# A helical minibinder against a phosphoadenosine phosphosulphate reductase domain

The starting design is a 94-residue minibinder that rests two helices on its target, a phosphoadenosine phosphosulphate reductase domain-containing protein from Alteromonadaceae.

Starting design: MRRYRSDSRRRKFLIKLIEKAQLFRQAVANLFTLIRMALRSSGGKIDPKRLMKLLMLILFHLQRVLFVLFKFFADVLRELDDDDDDDDDDDDDR

Target, possibly a single domain of the protein: MFDICGENKLSDFAVEARASLVVDYAKNRKAIYVCSHSGGKDSQAQYIEMCKIIPHDQIIVVHVHLGEYEHDGVIEHFKATINHELVVLEPMHTLGDAILLRGMFPSAKMRWCTSGLKTATINKYIRRMMDENGYTVGFNCVGIRAEESPGRALKTPLVINNNLNAPTKNREVYDWYPVYAHSTDEVFDTIEAAGQAPHPMYGNRGDKNTRLSCALCILSNKNDLTNGAIAKPELYHHYIALERVIDHTMFVRQKNKQPVPVSISEKVGIEFDELEVQRLIPELTKRREELLAEKAAKEAAKEAAKAEKNKAKRTKKTHRKRDMDTIDLFTGETEREVA

A model of the two together, with the target as the first chain:
């Protein structure tokens, strides 16, 4: 018996029915669809599909820009393929700064770069944008597909976003994956049918890179990492220098329950300029010291504000107690002597 | 003489059970979300075409719930039948 979850002809029907339900629900409400766009093929296909069924003025296209950590030409790619004003967001920290602060790289098991940099940035924007413009219904649209991994095949493609949903503020937010049932071939077919091309790093239908995220992503396969290192040698050296400064490798391989550190240079096997790495180390060391000092100052200010709030609370409590004692003295003659 | 399962194998099985429980909860939450959205779309009036689409979507998601339950029971049955000799060496990236 075939699995009807994930991909099949029933999935095509379910995708269409969900899209119809979403559009019908939004029709008589102050609703907005936020298209999260990474520049990758899945996000591009998502945008194309959304434009087929959603009014133009109800779509906002959002990109969290990682600067030097992205493949080149991503912003230009958006301008060539998007018929909306692109909302470009920047995270609170660059990926390099976040690595320096934490003293470690993200891993497949601890994917703090996704949660701390991208998702938090998008959520903050959606919350503010909806509240400021009076939107009561929002759809957080992400180009997640079931075929990408076993974990993604188990996701629910339309569900309440518990982080952003705030009924007390008259704000409903749902996660929706418009291209959840698309195969990789269907993604490229969608792009071609729209008269577009995917980002050049994909080559011919993914024969070059299979996914497009940050240029040197911890989650990328060796091929995509190698291509990124060749394409962006300055970023490659930057990562090597980061490993040295924090004394922590980008990759770790488990062997018989013993972790074996694997640097990015060992992973991809590409030679690097040791002099360039040595030149970068003092800059990154100084940057790390600055970031740690800023963090310490922020924590100190937070503790000072908390102490001042507690001081004000004690002063207010003392004032109320004195008022109550005054009222008691004014009204309260004791009757104990009357007996 | 049956041998006890290793702690590593038992922990992997418990993680799978937790994952399946989370999937079940998500599938149920999604089903209620679909029903709520449909009811709130029309103020309680649904034309037959939309009603049919909604019923079929609900049936699809009920089948997903049942599939998760079947996978859960299949995993339990496999665990009951398995030896504990399949502790693999792992090469993990961080």
């Amino acid at each position: 018996m075939f699995d009807i979850c994930g991909e099949n002809k029933l999935s095509d029907f379910a995708v269409e029915a969900r899209a119809s339900l979403v559009v019908d629900y939004a029709k008589n409400r102050k609703a907005i669809y936020v298209c999260s766009h990474s520049g990758g093929k899945d996000s591009q296909a998502q945008y194309i599909e959304m434009c087929k069924i959603i009014p133009h003025d109800q779509i906002i296209v959002v990109h969290v820009h990682l600067g030097e950590y992205e493949h080149d030409g991503v912003i230009e790619h958006f301008k060539a393929t998007i018929n909306h004003e692109l909302v470009v967001l920047e995270p609170m920290h660059t990926l390099g700064d976040a690595i320096l602060l934490r003293g470690m790289f993200p891993s497949a098991k601890m994917r703090w770069c996704t949660s701390g940099l991208k998702t938090a940035t998008i959520n903050k924007y959606i919350r503010r944008m909806m509240d400021e413009n009076g939107y009561t219904v929002g759809f957080n649209c992400v180009g997640i597909r079931a075929e990408e991994s076993p974990g993604r095949a188990l996701k629910t493609p339309l569900v309440i976003n518990n982080n952003l949903n705030a009924p007390t503020k008259n704000r409903e937010v749902y996660d929706w994956y418009p291209v959840y049932a698309h195969s990789t071939d269907e993604v490229f077919d969608t792009i071609e049918a729209a008269g577009q091309a995917p980002h050049p790093m994909y080559g011919n239908r993914g024969d070059k890179n299979t996914r497009l995220s940050c240029a040197l992503c911890i989650l990328s396969n060796k091929n995509d990492l190698t291509n990124g290192a060749i394409a962006k040698p300055e970023l490659y050296h930057h990562y090597i220098a980061l490993e040295r400064v924090i004394d922590h490798t980008m990759f770790v391989r488990q062997k018989n329950k013993q972790p074996v550190p694997v640097s990015i240079s060992e992973k991809v096997g590409i030679e690097f300029d040791e002099l360039e790495v040595q030149r970068l180390i003092p800059e990154l060391t100084k940057r790390r010291e600055e970031l740690l000092a800023e963090k310490a100052a922020k924590e100190a200010a937070k503790e000072a504000a908390k102490a001042e709030k507690n001081k004000a609370k004690r002063t207010k409590k003392t004032h109320r107690k004195r008022d109550m004692d005054t009222i008691d003295l004014f009204t309260g003659e004791t009757e104990r002597e009357v007996a | 003489m049956r041998r006890y399962r290793s702690d590593s194998r038992r922990r992997k099985f418990l993680i799978k059970l937790i994952e399946k429980a989370q999937l079940f909860r998500q599938a149920v939450a999604n089903l209620f979300t679909l029903i709520r959205m449909a009811l709130r779309s029309s103020g309680g009036k649904i034309d037959p075409k939309r009603l049919m689409k909604l019923l079929m979507l609900i049936l699809f998601h009920l089948q997903r719930v049942l599939f998760v339950l079947f996978k859960f029971f299949a995993d339990v049955l496999r665990e009951l039948d398995d030896d504990d000799d399949d502790d693999d060496d792992d090469d993990d990236d961080r």

Along helix 1 of the binder, L23 meets target L154, N30 and T33 follow the stretch around target T156 and I160, and L34 and M37 cover a hydrophobic patch around target L21. On helix 2, M56, L57 and F60 lie against the target helix bearing L10, F13, A14, A17 and R18. The binder ends in an aspartate-rich tail. All structures and outcomes here reflect a computational model's reading of the interface, not laboratory measurement.

## The acidic tail and the edge of helix 1

The first mutant changes D to Q at position 92 and D to S at position 93, where the aspartates graze target Q254 and V252, respectively. The change is predicted to be neutral for binding and is not kept. Neither new residue holds a contact, suggesting that the old ones contribute little.

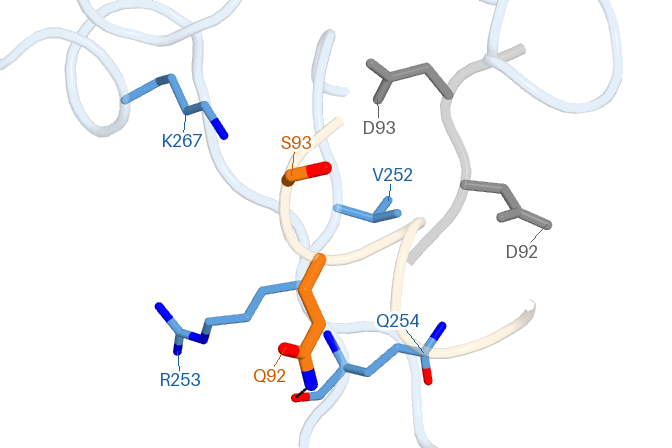
Positions 92 (D to Q) and 93 (D to S) near target V252 and Q254, with old side chains gray, new ones orange and target residues blue. Only one of the repeated predictions is pictured each time, with dashes for its possible hydrogen bonds; the discussion ignores those that don't recur across predictions.

The next mutant combines L to F at position 23, which rests on target L154, with D to N at position 89 and D to E at position 90, both free of lasting contacts. Per the model, this probably does not alter affinity. Binder F23 still meets target L154, so the larger ring appears to do the leucine's job.

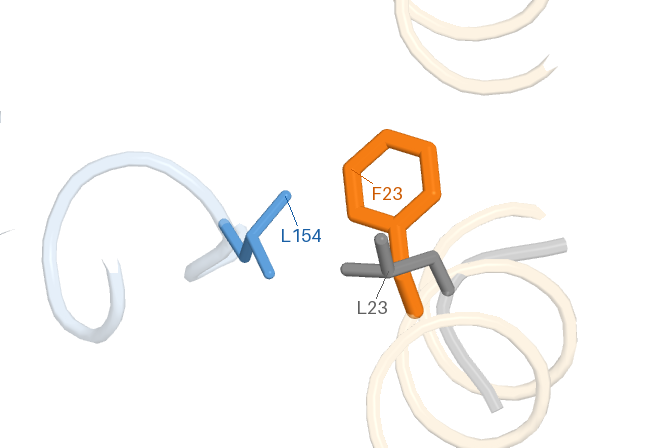
L to F at position 23, beside target L154.

The same free aspartates are then changed, D to K at position 89 and D to H at position 90. The substitutions are neutral with respect to predicted affinity, and the starting design stands. Neither new side chain engages the target, which probably explains why charge matters little here.

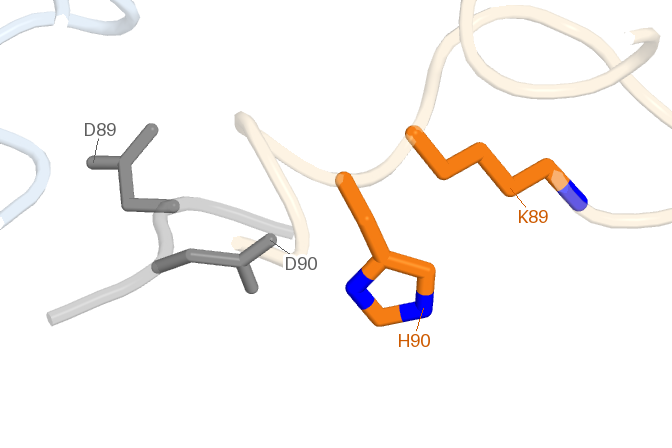
D to K at position 89 and D to H at position 90, with no target residue close enough to draw.

## The hydrophobic patch and the segment around target L154

Another mutant pairs M to F at position 37 with R to H at position 64. The methionine lies among target L21, Y25, F139 and Y174, while the arginine only skims the region around target L154. Predicted affinity comes out far ahead, making this the best design so far.

Binder F37 keeps the methionine's partners and adds target V22 and L158, suggesting that a broad ring fills the patch more completely. Binder H64 rests on target L154 and hydrogen-bonds to the backbone there and at K155. The pose also shifts, bringing binder V68 and K71 onto target L154. Either mutation, or both, could be responsible.

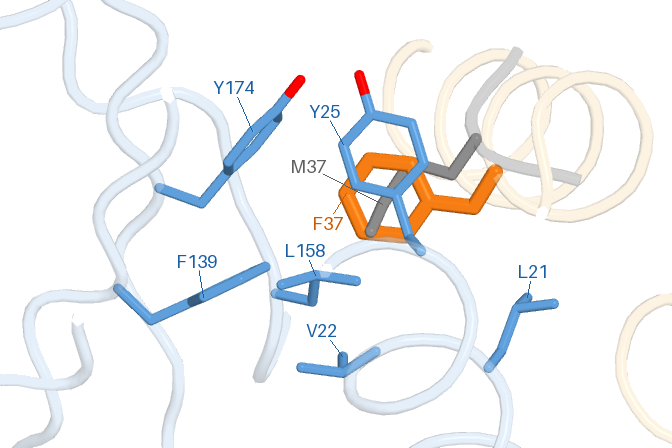
M to F at position 37, among target L21, V22, Y25, F139, L158 and Y174.

On this background, H to R at position 64 replaces the backbone-bonded histidine, and D to P at position 87 replaces an aspartate that brushes target K257. The change is predicted to hurt binding severely, and the binder can no longer be placed reliably. Losing the histidine's hydrogen bonds is a plausible cause, though the proline may contribute.

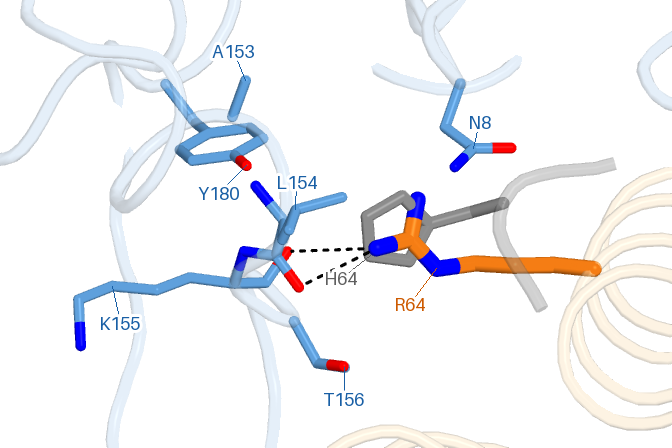
H to R at position 64, near target A153, L154 and K155.

## The face along the target helix

The following mutant carries L to H at position 23, L to E at position 34 and F to N at position 60. The first leucine touches target L154 and K155, the second target L21, and the phenylalanine target L10, S11 and A14. Per the model, these probably lower affinity sharply. Binder E34 forms a salt bridge with target R18 but leaves L21, while N60 retains only target A14 and H23 only target L154. An ion pair seems a poor exchange for so much nonpolar contact.

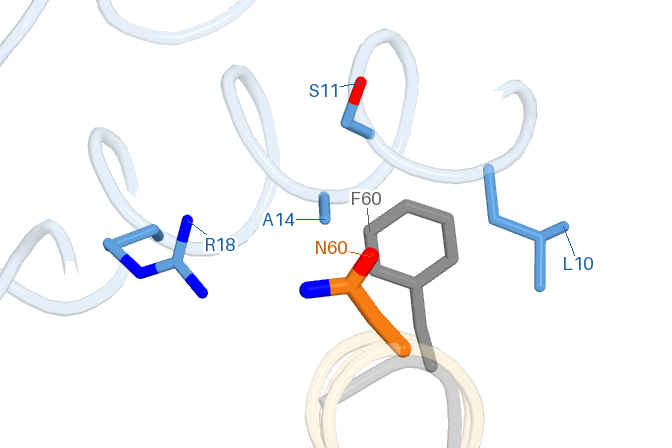
F to N at position 60, near target L10, S11 and A14.

L to E at position 34 also appears with Q to N at position 26, which touches target V159, and A to Q at position 29, which has no settled partner. The substitutions greatly reduce predicted affinity. Binder N26 keeps its partner and Q29 reaches target I160, but E34 again trades target L21 for R18. The repetition points to charge at a hydrophobic site, without isolating it.

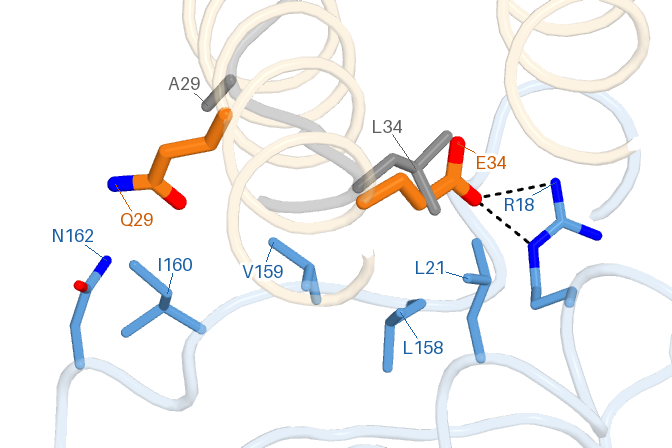
L to E at position 34 and A to Q at position 29, near target R18, L21 and I160.

Next come R to E at position 36, where arginine hydrogen-bonds to target Y174, and L to E at position 57, where leucine covers target A14, A17 and R18. Modelled affinity comes out far behind the best design so far, with no dependable pose. A carboxylate cannot donate hydrogen bonds as arginine does, and probably suits the alanine surface poorly.

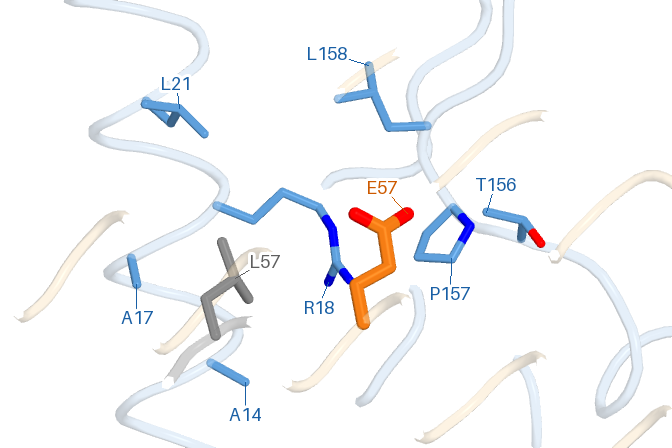
L to E at position 57, near target A14, A17 and R18.

## The length of helix 2

A further mutant has M to I at position 52, H to D at position 64 and K to Y at position 71. The methionine has no stable target contact, whereas the histidine and lysine both meet target L154. The change is expected to hurt binding badly, and no trustworthy pose emerges. A short, charged aspartate may fail to reproduce the histidine's backbone bonds, although the other mutations could share the blame.

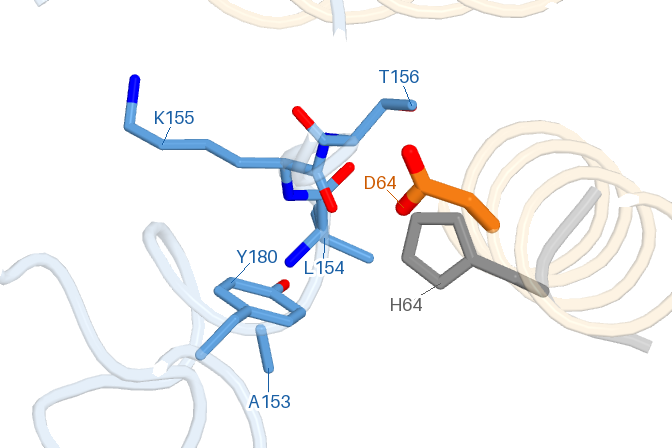
H to D at position 64, near target L154, K155 and T156.

E to Y at position 19 is then combined with L to Q at position 54 and L to M at position 57. Binder E19 has no regular partner, L54 grazes target L21, and L57 covers target A14, A17 and R18. Per the model, affinity probably falls steeply. The placement is too uncertain to show why, but the leucines may help seat helix 2.

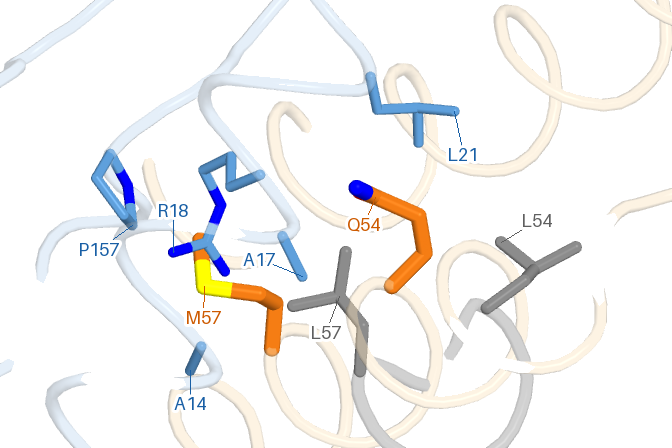
L to M at position 57 and L to Q at position 54, near target A17, R18 and L21.

Another mutant joins K to V at position 49, which lacks a persistent contact, with L to D at position 54, at the margin of target L21. The substitutions strongly reduce computed affinity and leave the pose unresolved. So light a contact hardly explains the loss; the leucine may instead support the binder's own fold.

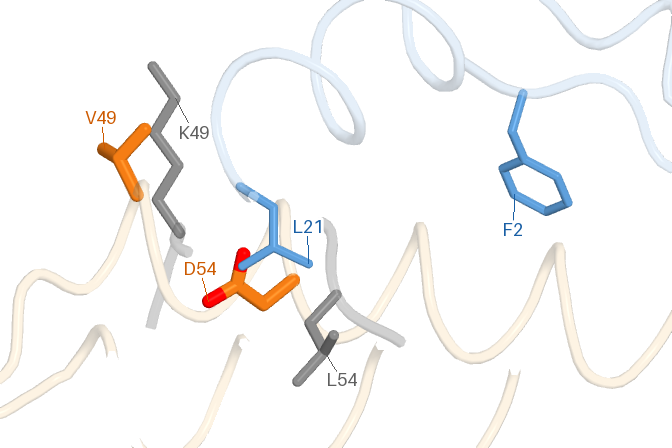
L to D at position 54 and K to V at position 49, with target F2 and L21.

A to V at position 27, just touching target T156, comes with K to Q at position 71, which lies on target L154. Predicted affinity comes out far behind, again without a reliable pose. Valine may crowd a close approach, or the lysine's contact may matter; the two cannot be separated.

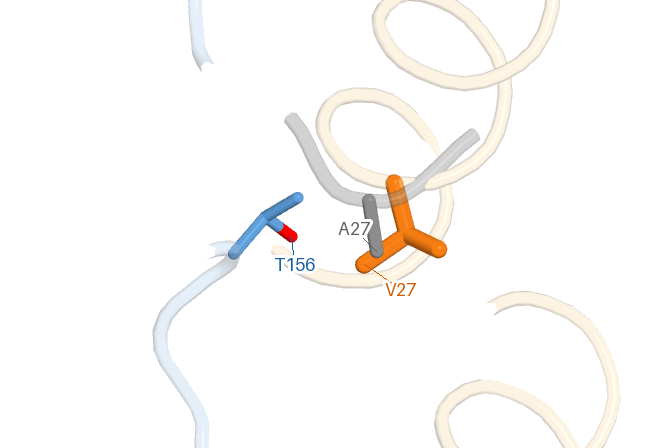
A to V at position 27, beside target T156.

## Helix 1 and the target strand

The next mutant changes L to V at position 34, against target L21, together with D to Q at position 87 and D to E at position 89, both grazing target K257. The change is predicted to hurt binding greatly. Binder V34 still meets target L21 and only faint tail contacts vanish, so the contacts leave the size of the loss unexplained. The shorter valine may fill the site less well.

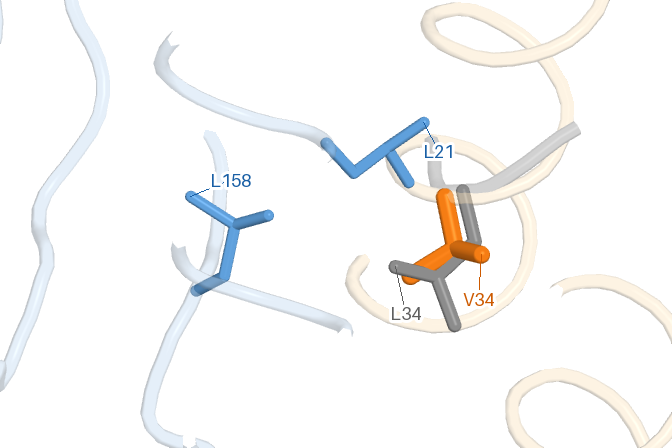
L to V at position 34, near target L21 and L158.

L to H at position 23 returns alongside N to S at position 30 and T to I at position 33. The leucine touches target L154 and K155, the asparagine meets target T156 and bonds to the L158 backbone, and the threonine touches target Y174. Per the model, the combination probably boosts affinity, and it becomes the best design so far.

Binder H23 keeps the leucine's partners and S30 keeps the backbone bond, while I33 spreads across target L158, V159, I160 and Y174. Exchanging a hydroxyl for hydrocarbon beside this nonpolar strand is the likeliest source of the gain, though no mutant tests it alone.

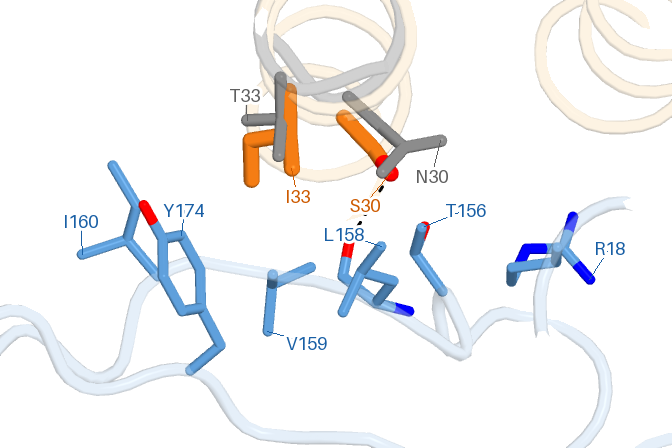
T to I at position 33 and N to S at position 30, near target L158, V159, I160 and Y174.

From this design, H to D at position 23, beside target L154 and K155, accompanies D to Q at position 82 and D to E at position 91, neither in steady contact. The substitutions are neutral for predicted affinity and are not retained. Binder D23 gains a salt bridge to target K155 while binder D86 loses one to target K257, so the effects may cancel.

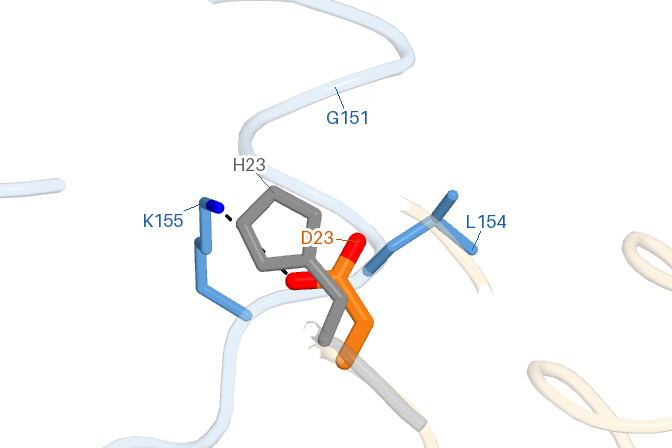
H to D at position 23, near target G151, L154 and K155.

A to Q at position 29 and D to E at position 90 alter residues without stable partners. Computed affinity comes out even with the best design so far, which is retained. Binder Q29 touches target I160 and bonds to its backbone, but E90 stays free and binder D86 parts from target K257. The new hydrogen bond may merely replace one to water.

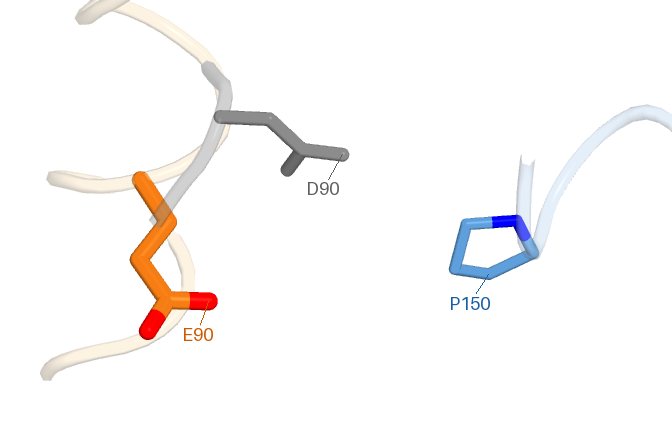
D to E at position 90, near target P150.

## The connecting loop and its neighbouring helices

K to Y at position 20, S to A at position 41 and L to R at position 57 are made together. The lysine touches target L154, the serine meets target D24 and bonds to the Y25 backbone, and the leucine covers target A14, A17 and R18. The change is predicted to hurt binding. Binder Y20 keeps its partner, but A41 loses the hydrogen bond, and R57, despite a salt bridge to target E7, sits close to positively charged target R18. Repulsion and the missing bond may both contribute.

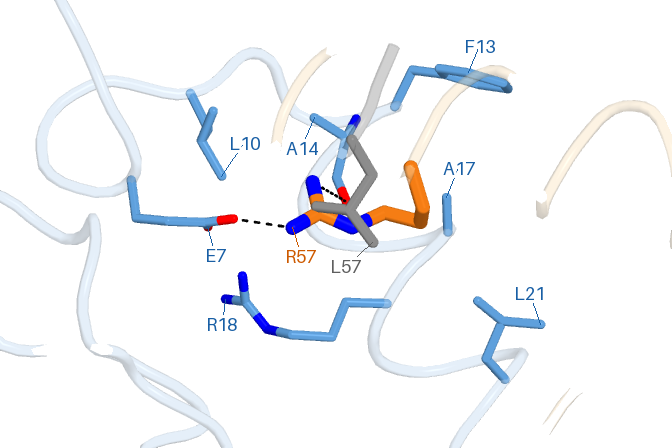
L to R at position 57, near target E7, A14, A17, R18 and L21.

## What the target asks of a binder

The best design overall carries H23, S30, I33, F37 and H64. It is predicted to bind far better than the starting design, with a confidently modelled interface.

Final design: MRRYRSDSRRRKFLIKLIEKAQHFRQAVASLFILIRFALRSSGGKIDPKRLMKLLMLILFHLQHVLFVLFKFFADVLRELDDDDDDDDDDDDDR

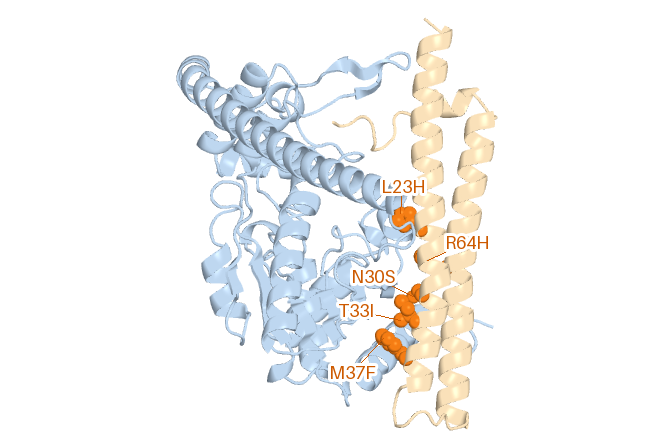
The final complex, with the target pale blue, the binder pale orange and side chains that differ from the start as orange spheres.

The predictions favor a hydrophobic face on helix 1: an aromatic ring at position 37 among target L21, Y25, F139 and Y174, leucine at position 34, and isoleucine at position 33 along the target strand. On helix 2 they favor leucines at positions 54 and 57 and phenylalanine at position 60. The favored polar residues include S30, S41 and H64 of the binder, all bonded to target backbone, and binder R36, which pairs with target E172. Because mutations come in groups, each preference remains an inference.

Position 23 and tail positions 89 to 93 appear tolerant. The predictions argue against shortening position 34, replacing the histidine at position 64, or putting polar or charged side chains at positions 34, 54, 57 and 60, even where a salt bridge is available.